User: The target is UPF0122 protein HMPREF3181_00360, from Tissierellia.

Target sequence: MEKIVEIAVLFDYYGKLLSDKQYNVVDQYCNEDLSLREIAELNGISKQGISDILSRAEKKLKFYEDELKLISKFEKINSNLREINKLIEDSKNKNSDLSNILDIIQKKNNEIIENDL

Starting minibinder: NSEEEDAADNAQDDAEAKADAGLPVAQRLRRELVKIARRMKRFTRIYTRTYNQVKAQGASEFELPNVLRTMGKYKVRMAQRYQRTLAALKAQ

This is the structural model for those sequences.
Amino acid sequence: MEKIVEIAVLFDYYGKLLSDKQYNVVDQYCNEDLSLREIAELNGISKQGISDILSRAEKKLKFYEDELKLISKFEKINSNLREINKLIEDSKNKNSDLSNILDIIQKKNNEIIENDL
Amino acid sequence: NSEEEDAADNAQDDAEAKADAGLPVAQRLRRELVKIARRMKRFTRIYTRTYNQVKAQGASEFELPNVLRTMGKYKVRMAQRYQRTLAALKAQ
């Protein structure tokens, strides 16, 4: 996986656990696609200083996923719910008498996918 | 390789900063719009490459939804950056 994409994914989950300075620098890097020079100018620091902040922030973000595993756990839950939805859809096609209750179950699964993960 | 791409990107950014020094504000803003468009094109290449790598590896669904979500966030932020720059140019 491309490094900038990996950092962006980790930041989406754990960015608020960074210091304010690390947070702002990573956000500028990943979400505004600013160069190291542009970030350095905005923050009044050298390019090397920004590079060092990004490196330390990346290591911290990776440490949080290694310890908490929120990304891997949520994606596993999401994958299972999508498979359950597929089984529900197949069951509705085979037995129309159960369609109303299966629709309710599918709505609950979709609520979890959209709101709770 | 990504180290060579990063070095080339830094060199191009440094050269553009030198070339833009002393230009009128309106001309710098026009160049900024071109730069944003070029970066969005580069972004499409990076994310397409990442998506294909994750899919080809038979990777867990863990990676694809996260890649798509971060791509969506980037697109929104870059569109906002483009619009702010365009508005600043129109105010000149």
């Amino acid at each position: 996986m491309e490094k900038i994409v990996e950092i962006a994914v980790l930041f989406d989950y754990y960015g608020k656990l960074l210091s304010d300075k690390q947070y702002n620098v990573v956000d500028q890097y990943c979400n505004e696609d600013l160069s190291l020079r542009e970030i350095a100018e905005l923050n009044g620091i050298s390019k090397q200083g920004i590079s060092d902040i990004l490196s330390r922030a990346e290591k911290k973000l990776k440490f949080y996923e290694d310890e908490l595993k929120l990304i891997s756990k949520f994606e596993k839950i999401n994958s299972n719910l999508r498979e359950i939805n597929k089984l529900i859809e197949d069951s509705k096609n085979k037995n129309s008498d159960l369609s109303n209750i299966l629709d309710i179950i599918q709505k609950k699964n979709n609520e979890i996918i959209e709101n709770d993960l | 390789n990504s180290e060579e791409e990063d070095a080339a990107d830094n060199a191009q950014d440094d050269a553009e900063a030198k070339a833009d020094a002393g230009l009128p504000v309106a001309q710098r803003l026009r160049r900024e719009l071109v730069k944003i468009a070029r970066r969005m094109k580069r972004f499409t290449r990076i994310y397409t490459r990442t998506y294909n790598q994750v899919k080809a590896q038979g990777a867990s669904e863990f990676e694809l939804p996260n890649v798509l979500r971060t791509m969506g966030k980037y697109k929104v932020r870059m569109a906002q950056r483009y619009q702010r720059t365009l508005a600043a140019l129109k105010a000149q």

Model: All structures and effects on binding here are computed predictions, not measurements.

User: What does D13S do to the starting binder?

Model: Predicted affinity decreases. Asp13, in the binder's first helix, hydrogen-bonds to target Ser35 and forms a salt bridge with target Arg37, though it lies near the like-charged Glu38. Serine lacks the charge for that bridge, a possible cause, but the variant cannot be placed reliably on the target.

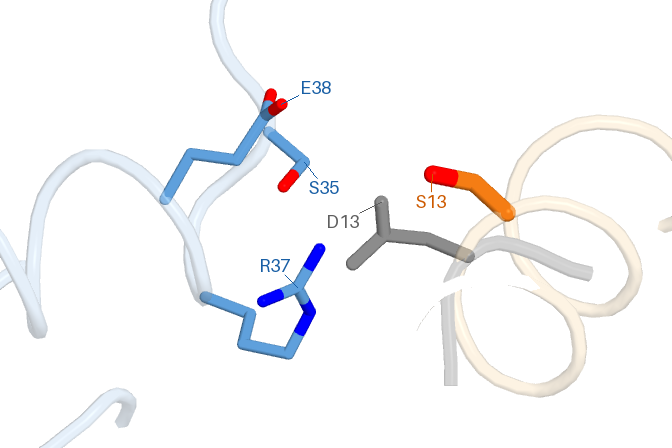
D13S laid onto the earlier pose, with the old side chain gray, the new one orange, and target Ser35, Arg37 and Glu38 blue. Here and below, any dashes link polar atoms that lie close in one sampled model; a bond that most other predictions lack is treated as absent in the text.

User: What about F62H?

Model: Computed binding goes down. Phe62, in the binder's third helix, rests against target Glu75. The smaller, more polar histidine may cover that surface less well, although this variant's position is uncertain.

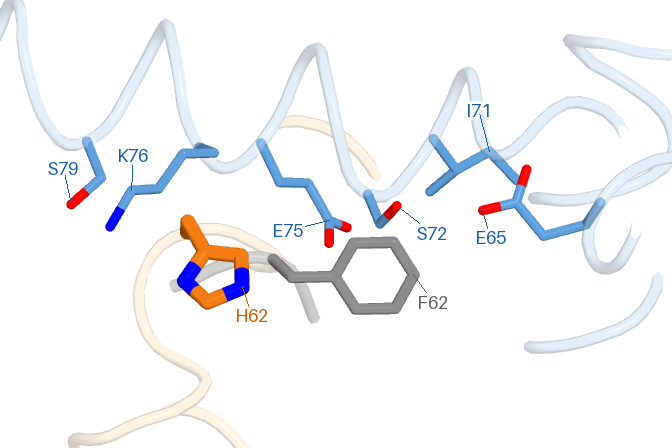
F62H with target residues including Ile71, Glu75 and Ser79.

User: And D13Q?

Model: Predicted affinity decreases, again without a dependable arrangement of the complex. Glutamine and serine can both hydrogen-bond, but both are neutral, which suggests that aspartate's charge beside target Arg37 matters.

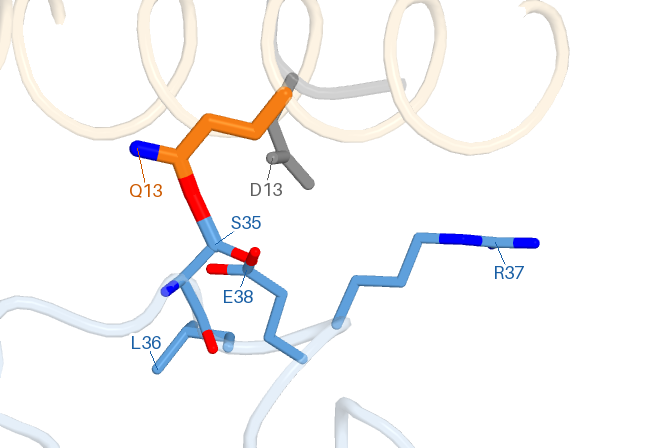
D13Q with target Ser35, Leu36, Arg37 and Glu38.

User: How does I46V fare?

Model: Computed binding goes down. Ile46, in the binder's second helix, lies against target Glu2. Valine has one carbon fewer and may fill the space less well, but its contacts are too uncertain to tell. The starting design remains the baseline.

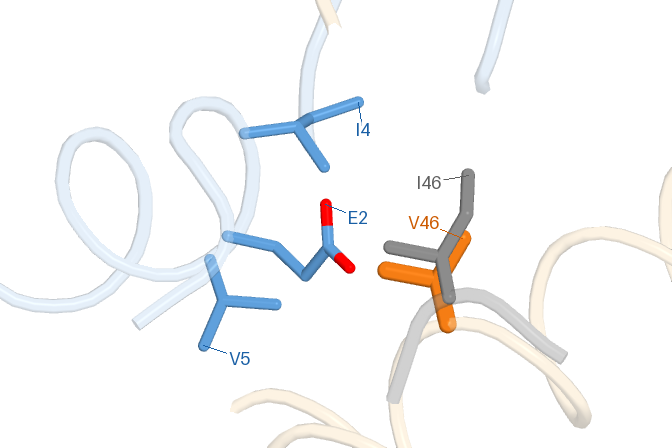
I46V with target Glu2, Ile4 and Val5.

User: What happens with F43R?

Model: Predicted affinity increases greatly, and this variant becomes the baseline. Phe43, in the binder's second helix, has no consistent target partner. Arginine lies against target Ile4, hydrogen-bonds to the backbone of target Cys30 and forms a salt bridge with target Asp33. Its nonpolar stem and charged tip probably suit this mixed patch. Binder Ser2 and Glu3 also gain contacts at the target's N-terminus.

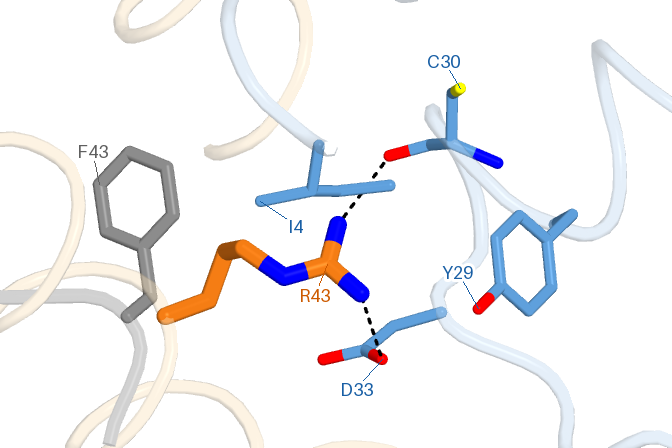
F43R with target Ile4, Tyr29, Cys30 and Asp33.

User: What does R39K do on that baseline?

Model: Computed binding is about the same, so the substitution is not kept. At this second-helix position, lysine preserves arginine's packing and backbone hydrogen bond with target Asp33. The salt bridge to that residue disappears, apparently at little cost.

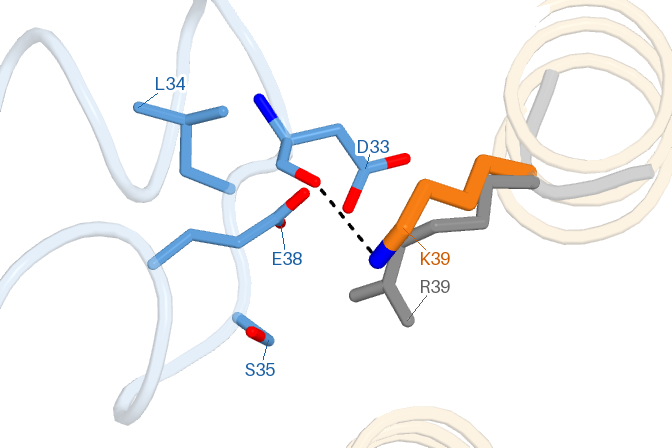
R39K with target Asp33, Leu34, Ser35 and Glu38.

User: And Y74T?

Model: Predicted affinity decreases sharply. Tyr74, in the binder's third helix, sits against target Asn31 and Asp33 and hydrogen-bonds to the latter. Threonine still touches Asn31 and bonds to the backbone of target Cys30, but loses Asp33. Binder Arg43 also rearranges its contacts, leaving target Ile4. Either loss could contribute.

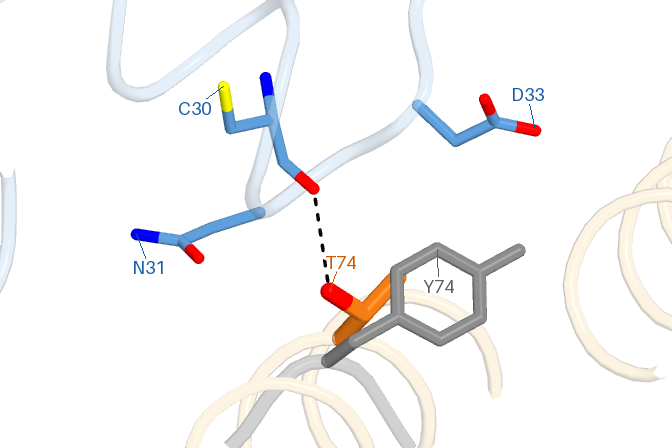
Y74T with target Cys30, Asn31 and Asp33.

User: What is the effect of E3G?

Model: Computed binding holds steady, and the baseline stands. Glu3, near the start of the binder's first helix, forms a salt bridge with target Lys3. Glycine removes it, and binder Ser2 loses its hydrogen bonds too. These contacts therefore seem unlikely to explain the gain from F43R.

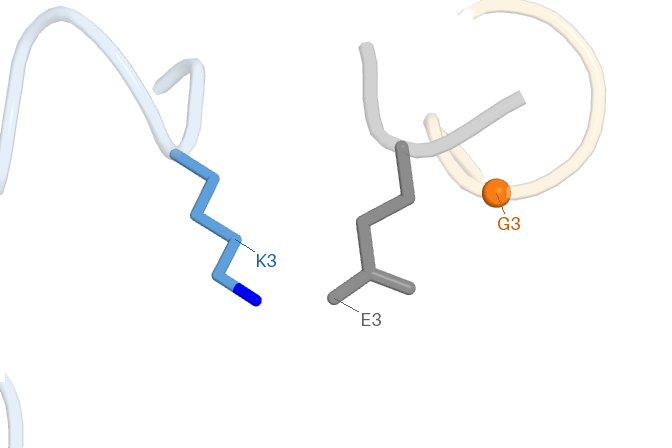
E3G with target Lys3.

User: How about Q53I?

Model: Predicted affinity is essentially unchanged, so glutamine stays. Gln53, in the binder's second helix, only grazes target Glu2, and isoleucine finds no lasting contact. The added hydrophobic surface appears to have nothing on the target to cover.

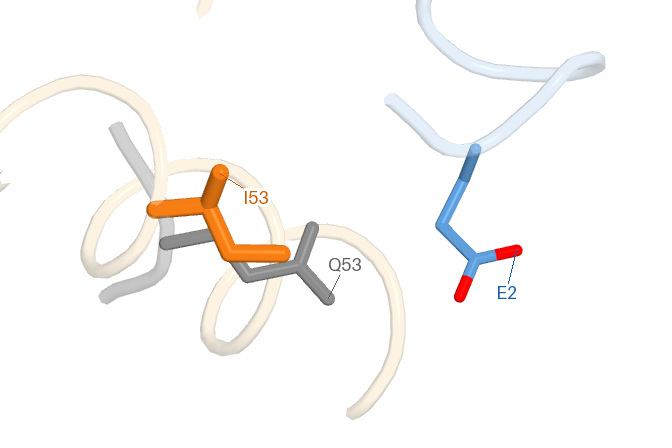
Q53I with target Glu2.

User: What does T70F do?

Model: Computed binding goes down. Thr70, in the binder's third helix, fits against target Ala8 and Val9. Phenylalanine keeps Ala8 but trades Val9 for target Cys30, and among other shifts, binder Asn66 loses its hydrogen bond to target Tyr13. The ring may be too bulky here.

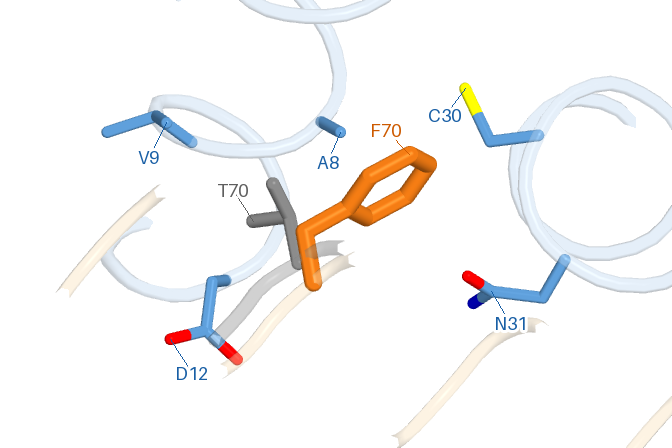
T70F with target residues including Ala8, Val9 and Cys30.

User: And P65N?

Model: Predicted affinity increases, and P65N joins F43R in the baseline. Pro65, in the binder's third helix, makes no regular target contact, and asparagine merely brushes target Arg82. Elsewhere, binder Arg39 switches its salt bridge from target Asp33 to Glu38. The contacts do not clearly explain the gain. Replacing proline restores a backbone hydrogen-bond donor, which might let the helix settle better.

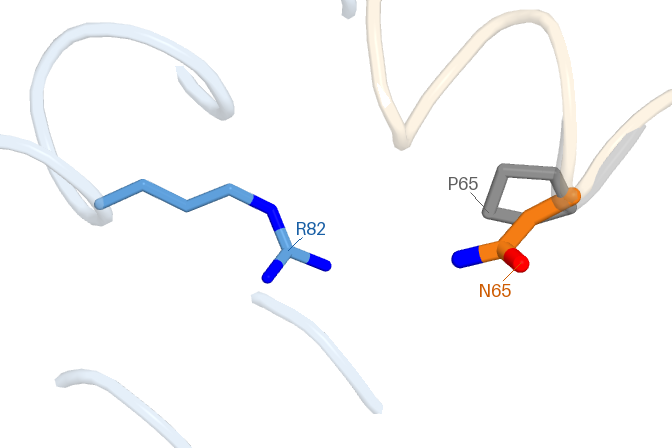
P65N with target Arg82.

User: What does R39K do with P65N in place?

Model: Computed binding stays level, and arginine is retained. Lysine again keeps the packing and backbone hydrogen bond with target Asp33, this time giving up the salt bridge to target Glu38. Neither bridge from this position seems essential.

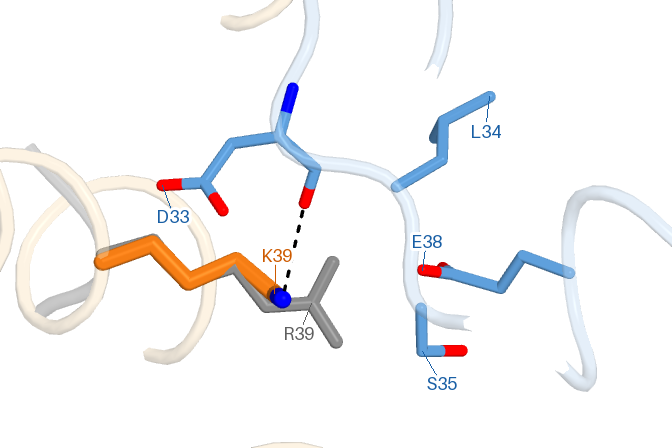
R39K with target Asp33, Leu34, Ser35 and Glu38.

User: How does Y74H fare?

Model: Predicted affinity is about the same, so tyrosine stays. Histidine loses the contact with target Asn31 but still lies against target Asp33 and hydrogen-bonds to it. Threonine keeps the opposite partner and does far worse, suggesting that a polar ring reaching Asp33 is what counts.

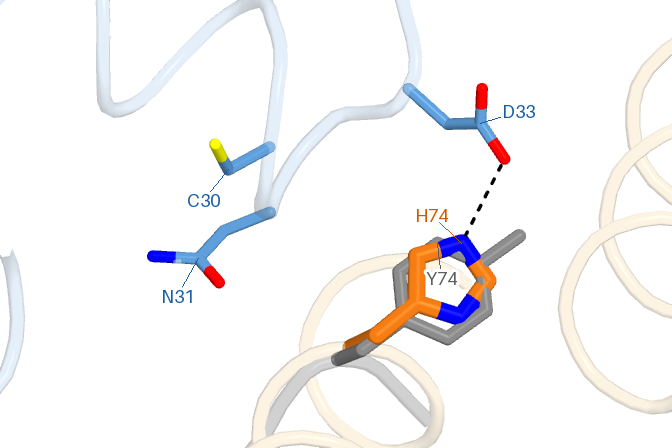
Y74H with target Cys30, Asn31 and Asp33.

User: What about E63V?

Model: There is no clear change in computed binding, and the substitution is left out. Glu63, in the binder's third helix, leans on target Met1 but sits near the like-charged target Glu75. Valine removes that charge and only skims both residues, so reduced repulsion may offset lost packing.

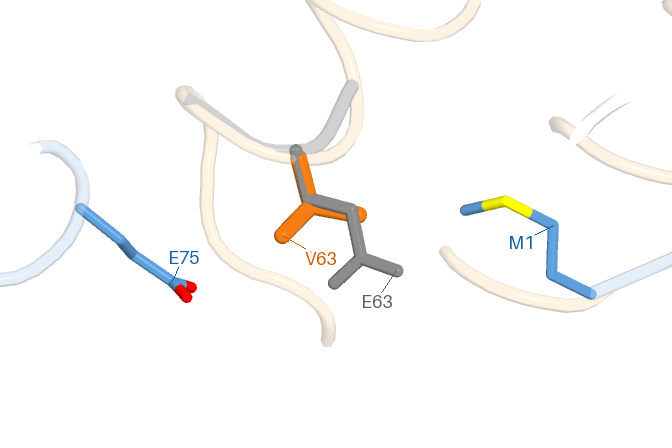
E63V with target Met1 and Glu75.

User: And R49M?

Model: Predicted affinity holds steady, leaving the baseline as it is. Arg49, in the binder's second helix, forms a salt bridge with target Glu2, whereas methionine simply rests against it. Either packing compensates or the bridge contributes little.

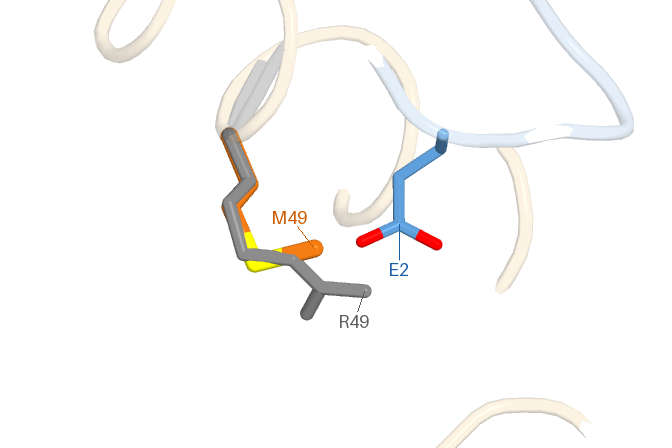
R49M with target Glu2.

User: What happens with N66R?

Model: Computed binding is much the same, and asparagine remains. Asn66, in the binder's third helix, touches target Val9 and Tyr13 and hydrogen-bonds to the tyrosine. Arginine keeps the Tyr13 contacts but loses Val9. Nearby, target Asp12 loses its salt bridge with binder Arg69 and gains a hydrogen bond from binder Thr70, so the changes may balance.

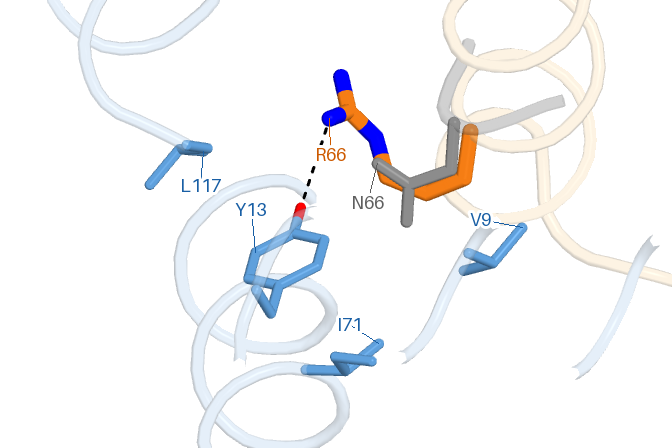
N66R with target Val9, Tyr13, Ile71 and Leu117.

User: Which design is best overall?

Model: F43R+P65N, whose predicted affinity is far above that of the start.

Its sequence: NSEEEDAADNAQDDAEAKADAGLPVAQRLRRELVKIARRMKRRTRIYTRTYNQVKAQGASEFELNNVLRTMGKYKVRMAQRYQRTLAALKAQ

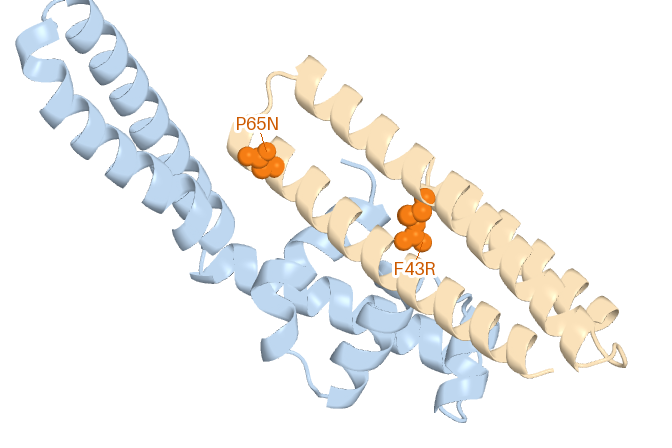
The whole complex, with the target pale blue, the binder pale orange and the F43R+P65N side chains as orange spheres.

User: What does this target want from a binder?

Model: The predictions favor engaging the patch around target Cys30 and Asp33, with arginine at binder position 43 and a hydrogen-bonding ring, tyrosine or histidine, at 74. They also favor a compact threonine at 70 against target Ala8 and Val9, and asparagine over proline at 65. Binder Asp13 facing target Arg37, and the nonpolar Ile46 and Phe62, are preferred to their tested replacements, though those comparisons come from the starting design and their structural basis is uncertain.

Binder positions 3, 39, 49, 53, 63 and 66 tolerate the substitutions tried, so not every modelled salt bridge needs preserving. The changes to avoid, by these predictions, are neutralizing position 13, trimming the nonpolar side chains at 46 or 62, putting a bulky ring at 70 and, above all, shortening 74 so that it no longer reaches target Asp33.